Reading a nanobody interface through its mutants

The starting design is a 125-residue nanobody that lays its CDR2, its CDR3 and part of its framework across a mostly helical face of its target, a carrier domain-containing protein from Streptomycetaceae.

Target sequence: MSSTVLPGRAEVVAMLAAFGQRAPESVPDSLGSLELTWLTAEFEQRYGIELDLSDEQFAAVRTVDDAVAVLGAAVLAALPERGTAPEPGGVARS

Starting nanobody: EVQLVESGGGVVQPGGSLRLSCAASGFTISGKALYWYRQAAGIERELIAAIRGSGRSSYVDSVKGRFTISRDNSENTMYLQMNSLRAEDTGLYYCARHTRSLSPPPEPIEDYMSWGQGTLVTVSS

Co-folded model of the target and the binder:
């Protein structure tokens, strides 16, 4: 019973829409350092973890799809085990 | 209770410097990202600087090289050193933190972030 759901492209676009105070369809595909920093911290908050992307990883993330892949992998590497984080309105135990 | 309290704002001439402080209480800032936003009259709040839990910082282009965000985890306080101030830097400055961990439909930034009351910076000749 895995309750860990990583954000996909649509969810990352929604996060960036909130960050930029704009509609999702107006979110640019390219990411700057402030956007990536904010997005990284939102992932950290969501999963209760710390993500410390290297300078090389940070520089490699240029698009929304890059962010989905790189941040998703970083979250999986940082989590101690699958299915431990509570879902919104979901999994007990925490 | 969770609070962020900004201080250090004031009136300064162009080219001058100010150092803003953001004192946090009710939570520990260590390991958490923190942000400075500013709001000029008639404009939405804009994020100008961010500092990650690791200490890495990021800035909007208009302040890069002039502003420095920093943290002192032992004092539970974040700072913004502002040098070479310009008239367009005038505004109300807020420190902020994330308060939401859900991935809902698009919502206003105010539902993701918690803010202080702000400290006013006026740059005028």
């Amino acid at each position: 019973m895995s309750s860990t759901v990583l954000p996909g492209r649509a969810e990352v676009v929604a996060m960036l829409a909130a960050f930029g105070q704009r509609a999702p369809e107006s979110v640019p595909d390219s990411l700057g350092s402030l956007e990536l920093t904010w997005l990284t911290a939102e992932f950290e908050q969501r999963y209760g973890i710390e993500l410390d992307l290297s300078d090389e990883q940070f520089a490699a993330v240029r698009t929304v799809d890059d962010a989905v892949a790189v941040l998703g992998a970083a979250v999986l590497a940082a989590l101690p085990e699958r299915g431990t984080a509570p879902e919104p309105g979901g999994v007990a135990r925490s | 209770e969770v609070q962020l309290v900004e201080s250090g704002g004031g009136v300064v001439q162009p080219g001058g410097s100010l150092r803003l402080s953001c004192a946090a209480s009710g939570f520990t800032i260590s390991g958490k990202a923190l942000y400075w936003y500013r709001q000029a009259a008639g404009i939405e709040r804009e994020l100008i600087a961010a500092i990650r839990g690791s200490g890495r910082s990021s800035y909007v282009d208009s302040v890069k090289g002039r502003f420095t965000i920093s943290r002192d985890n032992s004092e539970n306080t974040m700072y913004l050193q502002m040098n070479s101030l310009r008239a367009e830097d005038t505004g109300l400055y807020y420190c902020a933190r994330h308060t939401r961990s859900l991935s809902p439909p698009p919502e206003p930034i105010e539902d993701y972030m918690s803010w202080g009351q702000g400290t006013l910076v006026t740059v005028s000749s």

Numbering runs sequentially along each chain and follows no antibody scheme. Binder Tyr35, His98, Ile109, Tyr112 and Met113 gather around target Trp38. CDR2 lies over target Thr37 and reaches Asp52 and Asp55, while the framework meets target Phe19, Gln21 and Leu34. All structures and binding outcomes here are computed predictions, not measurements. Each mutant is built on the running best, initially this design.

1. Binder Ser58, in CDR2, rests against target Ser33 and Leu34 and hydrogen-bonds to Thr37. What does S58V do? Result: The mutant ranks lower, and the model cannot place it with confidence. Valine has no hydroxyl and is branched close to the backbone, so it probably gives up the hydrogen bond while crowding a close approach.

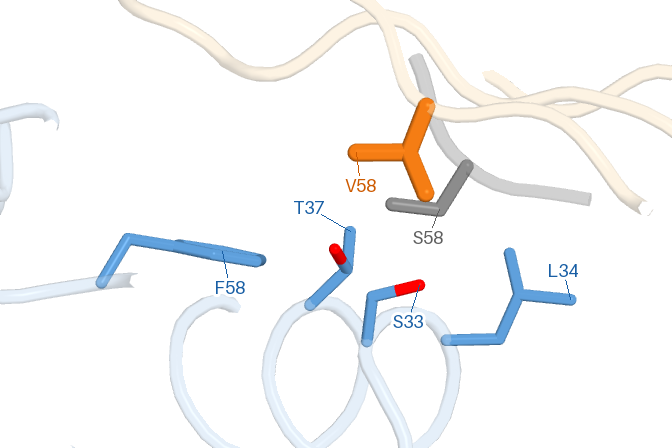
S58V, with the old side chain in gray, the new one in orange, and target Ser33, Leu34, Thr37 and Phe58 in blue. The close-ups each come from a single predicted structure, whose polar contacts are dashed; the description keeps to bonds found in a majority of the models.

2. In CDR3, His98 touches target Trp38 and Ala41 and hydrogen-bonds to Glu42, while Ser101 grazes target Glu42, Gln45 and Arg46. Binder Ile109 meets target Gln21 and, like binder Met113, leans on Trp38. How do H98F, S101Y, I109P and M113F fare together? Result: Binding is predicted to be much weaker, and no reliable pose emerges. Disturbed packing around Trp38 is a plausible cause, but no single substitution can be blamed.

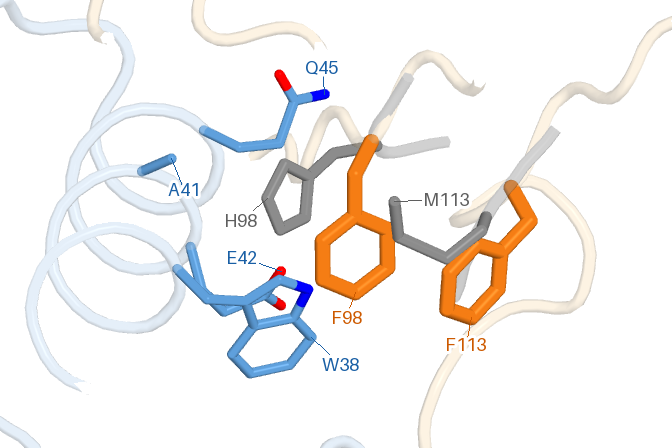
H98F and M113F laid onto the earlier pose, with target Trp38, Ala41, Glu42 and Gln45.

3. Binder Tyr59, in CDR2, only brushes target Leu34. Does Y59I make a difference? Result: It is expected to hurt, and the pose becomes uncertain. So light a contact does not explain the loss, though the ring may help support the nanobody's own structure.

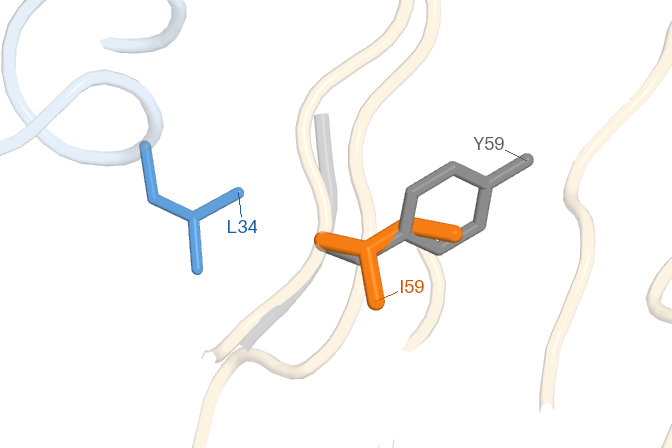
Y59I beside target Leu34.

4. Binder Ile29, in CDR1, has no lasting contact with the target, and Leu102, in CDR3, skims target Glu42 and Arg46. What if I29V and L102D accompany H98F and I109P, which replace two of the side chains on target Trp38? Result: This mutant ranks far lower and has no dependable placement. An aspartate near Glu42 could be repelled, but the substitutions shared with mutant 2 are also suspects.

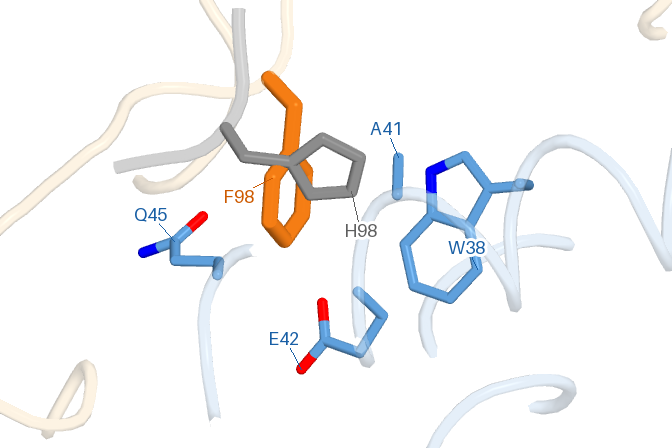
H98F with target Trp38, Ala41, Glu42 and Gln45.

5. Ser103, in CDR3, hydrogen-bonds to target Arg46. What follows from the longer side chain of S103Q? Result: The substitution is predicted to be harmless but brings no gain, so it is not kept. Binder Gln103 finds no steady partner, while binder Arg56 gains a hydrogen bond to the backbone of target Leu53. Either the serine's bond is worth little or the new one offsets its loss.

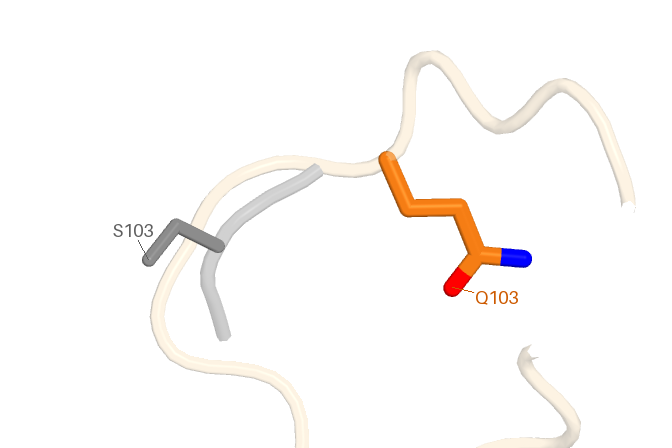
S103Q, with the old binder laid onto the new pose and no target residue near enough to draw.

6. Binder Arg56 forms a salt bridge with target Asp55, and binder Tyr112 lies against target Ala18, Trp38 and Glu42. Suppose R56Y and Y112F join H98R and S101T, at the histidine bonded to Glu42 and the serine grazing it. Where does the mutant land? Result: By the model it is far less likely to bind, and its pose is unresolved. Tyrosine cannot keep the salt bridge, and arginine may fit poorly in place of a compact ring, but these effects cannot be separated.

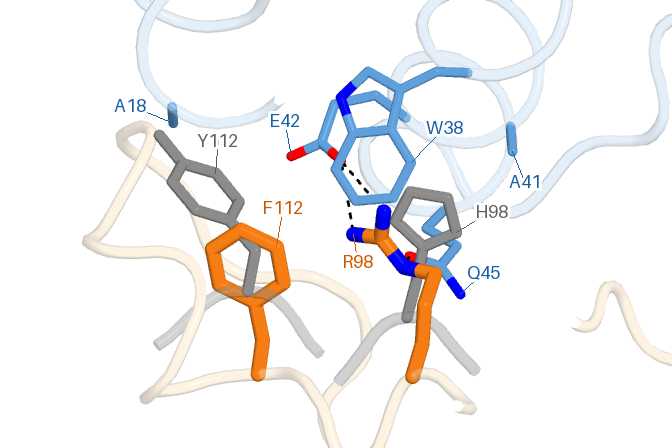
H98R and Y112F with target Ala18, Trp38, Ala41, Glu42 and Gln45.

7. What about H98F alone, replacing the ring that sits on target Trp38 and Ala41 and bonds to Glu42? Result: It is predicted to be very harmful, again without a trustworthy pose. Phenylalanine keeps a flat ring but has no nitrogen to hydrogen-bond with a carboxylate, which suggests that polarity matters here. This substitution could by itself account for mutants 2 and 4, although that does not clear its companions.

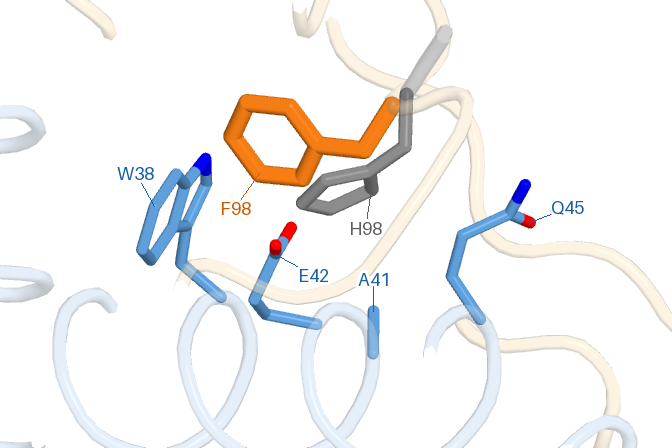
H98F laid onto the earlier pose, among target Trp38, Ala41, Glu42 and Gln45.

8. Tyr35 in CDR1 and Met113 in CDR3 both press on target Trp38. Binder Arg52 lies along target Thr37 and Phe58, and binder Leu102 just reaches target Glu42 and Arg46. What comes of Y35M, R52L, L102T and M113L? Result: The mutant is predicted to bind more tightly and becomes the running best, carrying all four substitutions forward. Binder Leu52 covers target Thr37, Thr40 and Ala41. The other new side chains touch little: Met35 grazes target Trp38, Thr102 grazes target Met1, and Leu113 has no steady contact. Binder Ala33 now meets target Ala41, and binder Arg56 and Ser58 bond to the target backbone at Leu53 and Ser33, respectively. Leucine may suit this methyl-rich patch and let CDR2 settle closer, though its contribution is not isolated.

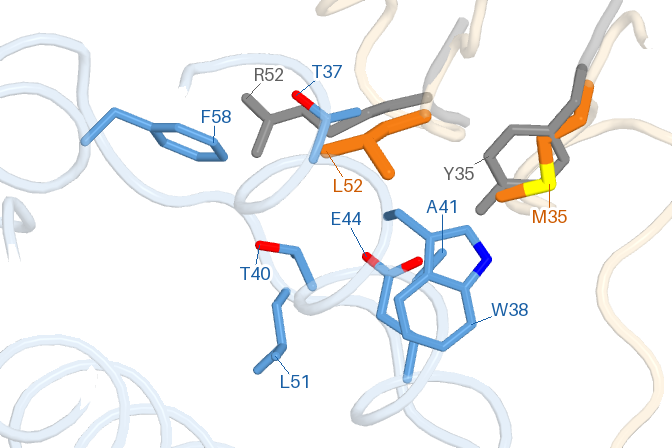
R52L and Y35M with target Thr37, Trp38, Thr40, Ala41, Glu44, Leu51 and Phe58.

9. With binder Thr102 making only glancing contact with target Met1, what does T102I change? Result: The ranking is about the same, and threonine stays. Binder Ile102 nestles against target Met15, Ala18, Trp38 and Glu42, and its backbone bonds to Glu42 and Arg46. However, the backbone of binder Arg45 loses its bond to target Gln21, so a gain in one place may be paid for in another.

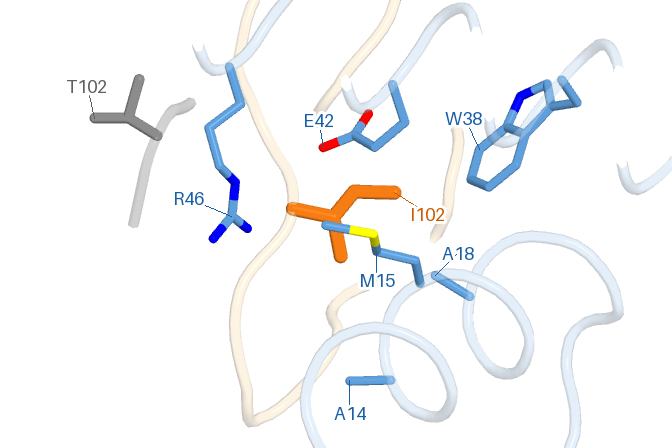
T102I, with the old binder laid onto the new pose, near target Ala14, Met15, Ala18, Trp38, Glu42 and Arg46.

10. Binder Gly31 lightly touches target Glu50, and binder Pro104 brushes target Glu11 and Arg46. Binder Ser58 and His98 hydrogen-bond to target Thr37 and Glu42, respectively. How does the model judge G31K, S58H, H98T and P104W? Result: The set is expected to hurt badly, and no convincing pose is found. Enlarging the snug serine while shrinking the histidine could spoil both polar contacts, though the other substitutions may contribute.

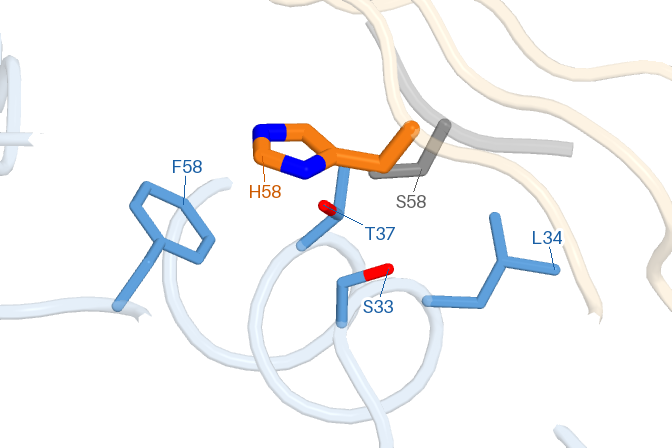
S58H with target Ser33, Leu34, Thr37 and Phe58.

11. Ser54, in CDR2, now sits just within reach of target Asp52. What is the effect of S54D? Result: Predicted binding is much weaker. The new carboxylate lies close to that of Asp52, making repulsion the likely cause. A position that contributes little contact can still be sensitive to charge.

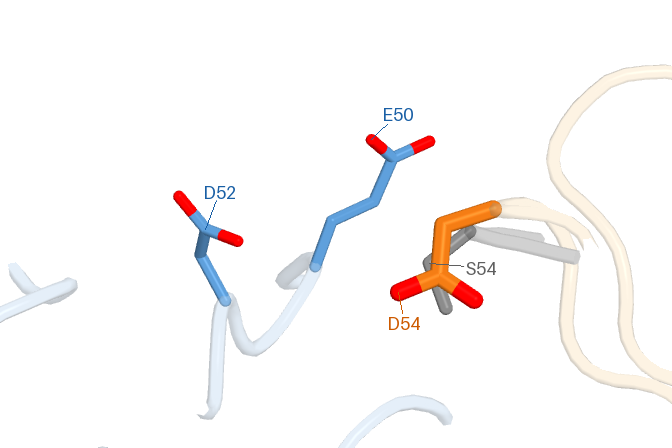
S54D near target Glu50 and Asp52.

12. Binder Met35 and Thr102 graze target Trp38 and Met1, respectively. Binder His98 bonds to target Glu42, and binder Pro106 rests on target Ala14 and Met15. What do M35Y, H98E, T102L and P106G add up to? Result: The mutant ranks about level with the running best and is not adopted. Binder Glu98 puts a like charge near Glu42, binder Gly106 loses touch with the target, and binder Arg45 drops its bond to target Gln21. Meanwhile, binder Tyr35 returns to Trp38, and binder Leu102 makes the packing and backbone bonds seen with isoleucine. These gains may mask a cost at position 98.

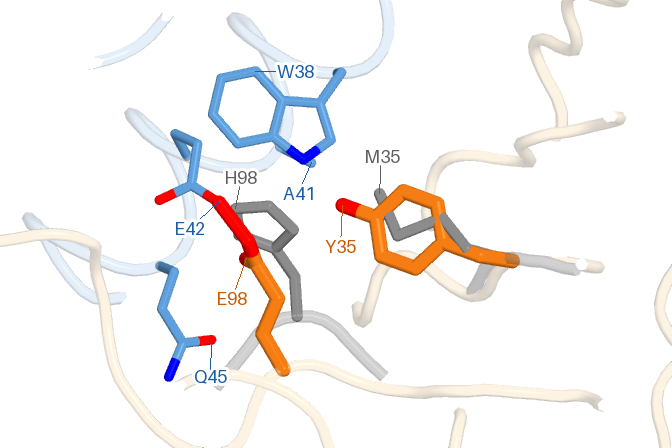
H98E and M35Y with target Trp38, Ala41, Glu42 and Gln45.

13. In the running best, His98 spans target Trp38, Ala41, Glu42 and Gln45. How does H98T do on its own? Result: It ranks far lower. Binder Thr98 hydrogen-bonds to Gln45 but lacks the ring's packing and its bond to Glu42, and binder Arg45 again lets go of target Gln21. Polarity alone seems insufficient, since threonine is probably too short to fill the site.

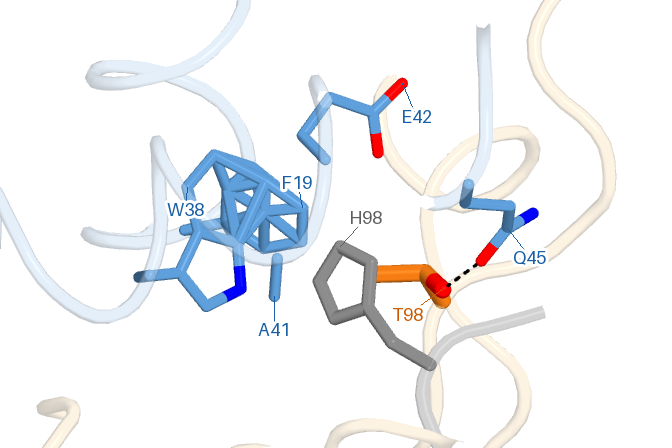
H98T with target Phe19, Trp38, Ala41, Glu42 and Gln45.

14. And H98W, which offers a larger ring to those same target residues? Result: The mutant is predicted to bind more weakly, though the drop is smaller than with threonine. Binder Trp98 keeps the packing and the bond to target Glu42. Binder Ser54 gains a backbone bond to target Glu50, while binder Leu47 comes off target Trp38. A ring NH apparently preserves part of histidine's role, but the extra bulk may shift its neighbors.

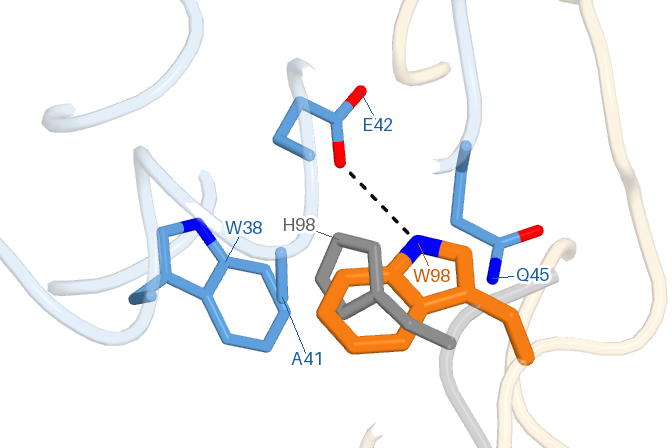
H98W with target Trp38, Ala41, Glu42 and Gln45.

15. Binder Leu52 covers target Thr37, Thr40 and Ala41. What happens with L52V, an exchange of one hydrophobic side chain for another? Result: The model finds binding much less likely and gives no firm pose. Valine is shorter and branches earlier, so it may fail to reach a helix that both leucine and the original arginine touch.

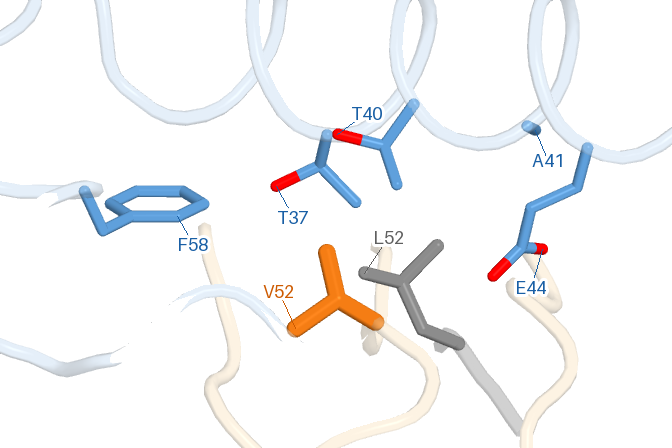
L52V with target Thr37, Thr40, Ala41, Glu44 and Phe58.

16. In CDR2, Arg56 engages target Leu53, Asp55 and Phe58, and Ser58 engages target Ser33, Leu34 and Thr37. In CDR3, Pro106 lies on target Ala14 and Met15, and Glu107 skims target Ala18. What should we expect of R56M, S58M, P106K and E107V? Result: Together they are predicted to be very harmful, leaving the pose in doubt. Methionines cannot reproduce the salt bridge and side-chain hydrogen bonds of CDR2, a likely cost that cannot be separated from the CDR3 changes.

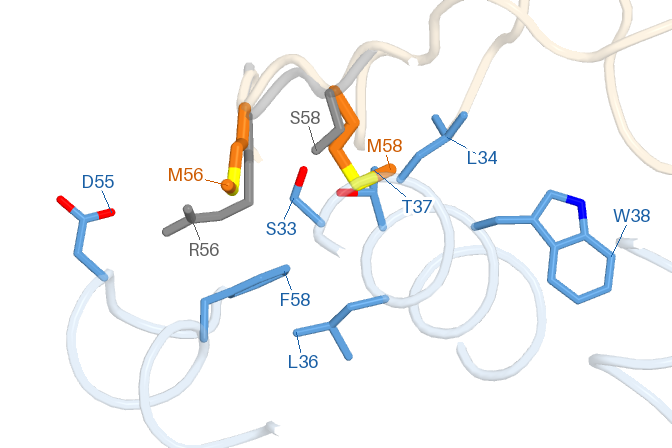
R56M and S58M laid onto the earlier pose, with target Ser33, Leu34, Leu36, Thr37, Trp38, Asp55 and Phe58.

17. Take binder Arg56, Ser58 and Pro106 again, with those same contacts, along with Gly31 at the edge of target Glu50. How do G31R, R56T, S58G and P106Y compare with the running best? Result: The mutant ranks lower. Binder Arg31 forms a salt bridge with Glu50, but binder Thr56 keeps only target Phe58, and binder Tyr106 merely grazes target Ala18. The backbones of binder Gly58 and Tyr59 bond to target Thr37 and Ser33, respectively, while binder Arg45 loses target Gln21. The new bonds apparently do not repay what is given up.

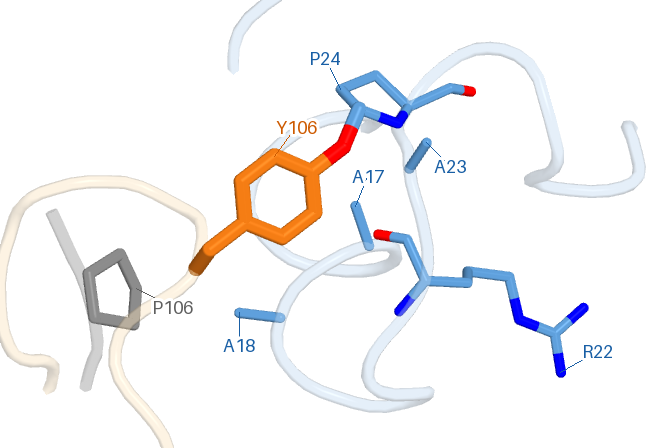
P106Y, with the old binder laid onto the new pose, near target Ala17, Ala18, Arg22, Ala23 and Pro24.

18. Pro108, in CDR3, makes no steady contact with the target. What does P108R do? Result: The mutant is predicted to bind much more tightly and becomes the running best. Binder Arg108 only brushes target Ala18, which does not explain the gain. Elsewhere, binder Ser101 bonds to target Glu42, the backbone of binder Ser54 bonds to target Glu50, and binder Val60 meets target Leu34. Removing proline's backbone constraint may let the loop seat better, and a positive charge may suit this acidic target.

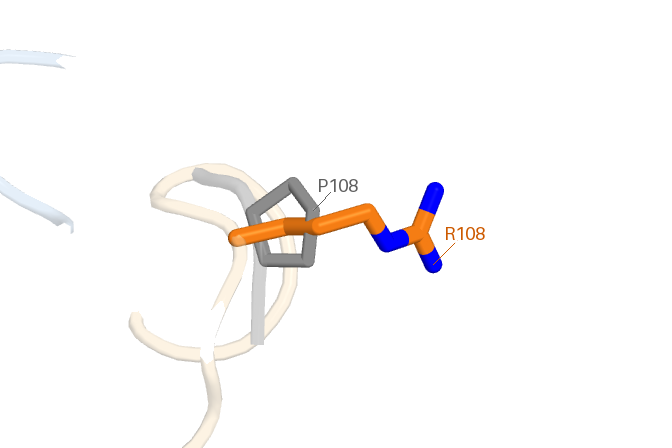
P108R, with no target residue near enough to draw.

The best design overall is mutant 18, which carries Y35M, R52L, L102T, P108R and M113L. It ranks far higher than the start, and its interface is predicted with confidence.

Final sequence: EVQLVESGGGVVQPGGSLRLSCAASGFTISGKALMWYRQAAGIERELIAAILGSGRSSYVDSVKGRFTISRDNSENTMYLQMNSLRAEDTGLYYCARHTRSTSPPPERIEDYLSWGQGTLVTVSS

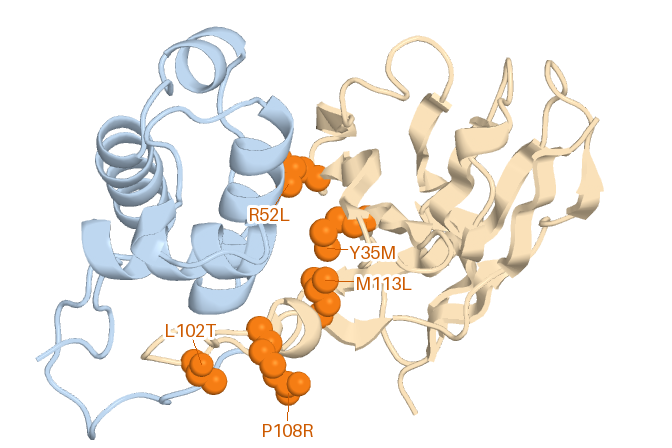
The final complex, with the target in pale blue, the binder in pale orange, and side chains that differ from the start as orange spheres.

What, then, does this target want? The predictions favor a binder that surrounds target Trp38 with hydrophobic and aromatic side chains, here Leu47, His98, Ile109 and Tyr112, with binder Tyr37 adding a hydrogen bond. At binder position 98 they favor a compact, polar ring. Histidine outranks phenylalanine, threonine and tryptophan, and glutamate is tolerated in a mutant with other changes but is untested alone. In the final model His98 keeps its packing while binder Ser101 supplies the hydrogen bond to target Glu42, so fit may matter as much as that bond.

In CDR2, the favored arrangement has a leucine at 52 reaching target Thr37, Thr40 and Ala41, and a small hydroxyl side chain at 58 bonding to target Ser33 and Thr37. An arginine at 56 pairs with target Asp55, although it is only ever changed alongside other residues. In CDR3, arginine is strongly preferred to proline at 108, while positions 102 and 103 accept the single substitutions tried.

The predictions argue against a negative charge at binder position 54, valine at 52 or 58, and isoleucine in place of Tyr59. They favor keeping the central contacts intact, and judging each new contact by what it costs elsewhere in the interface.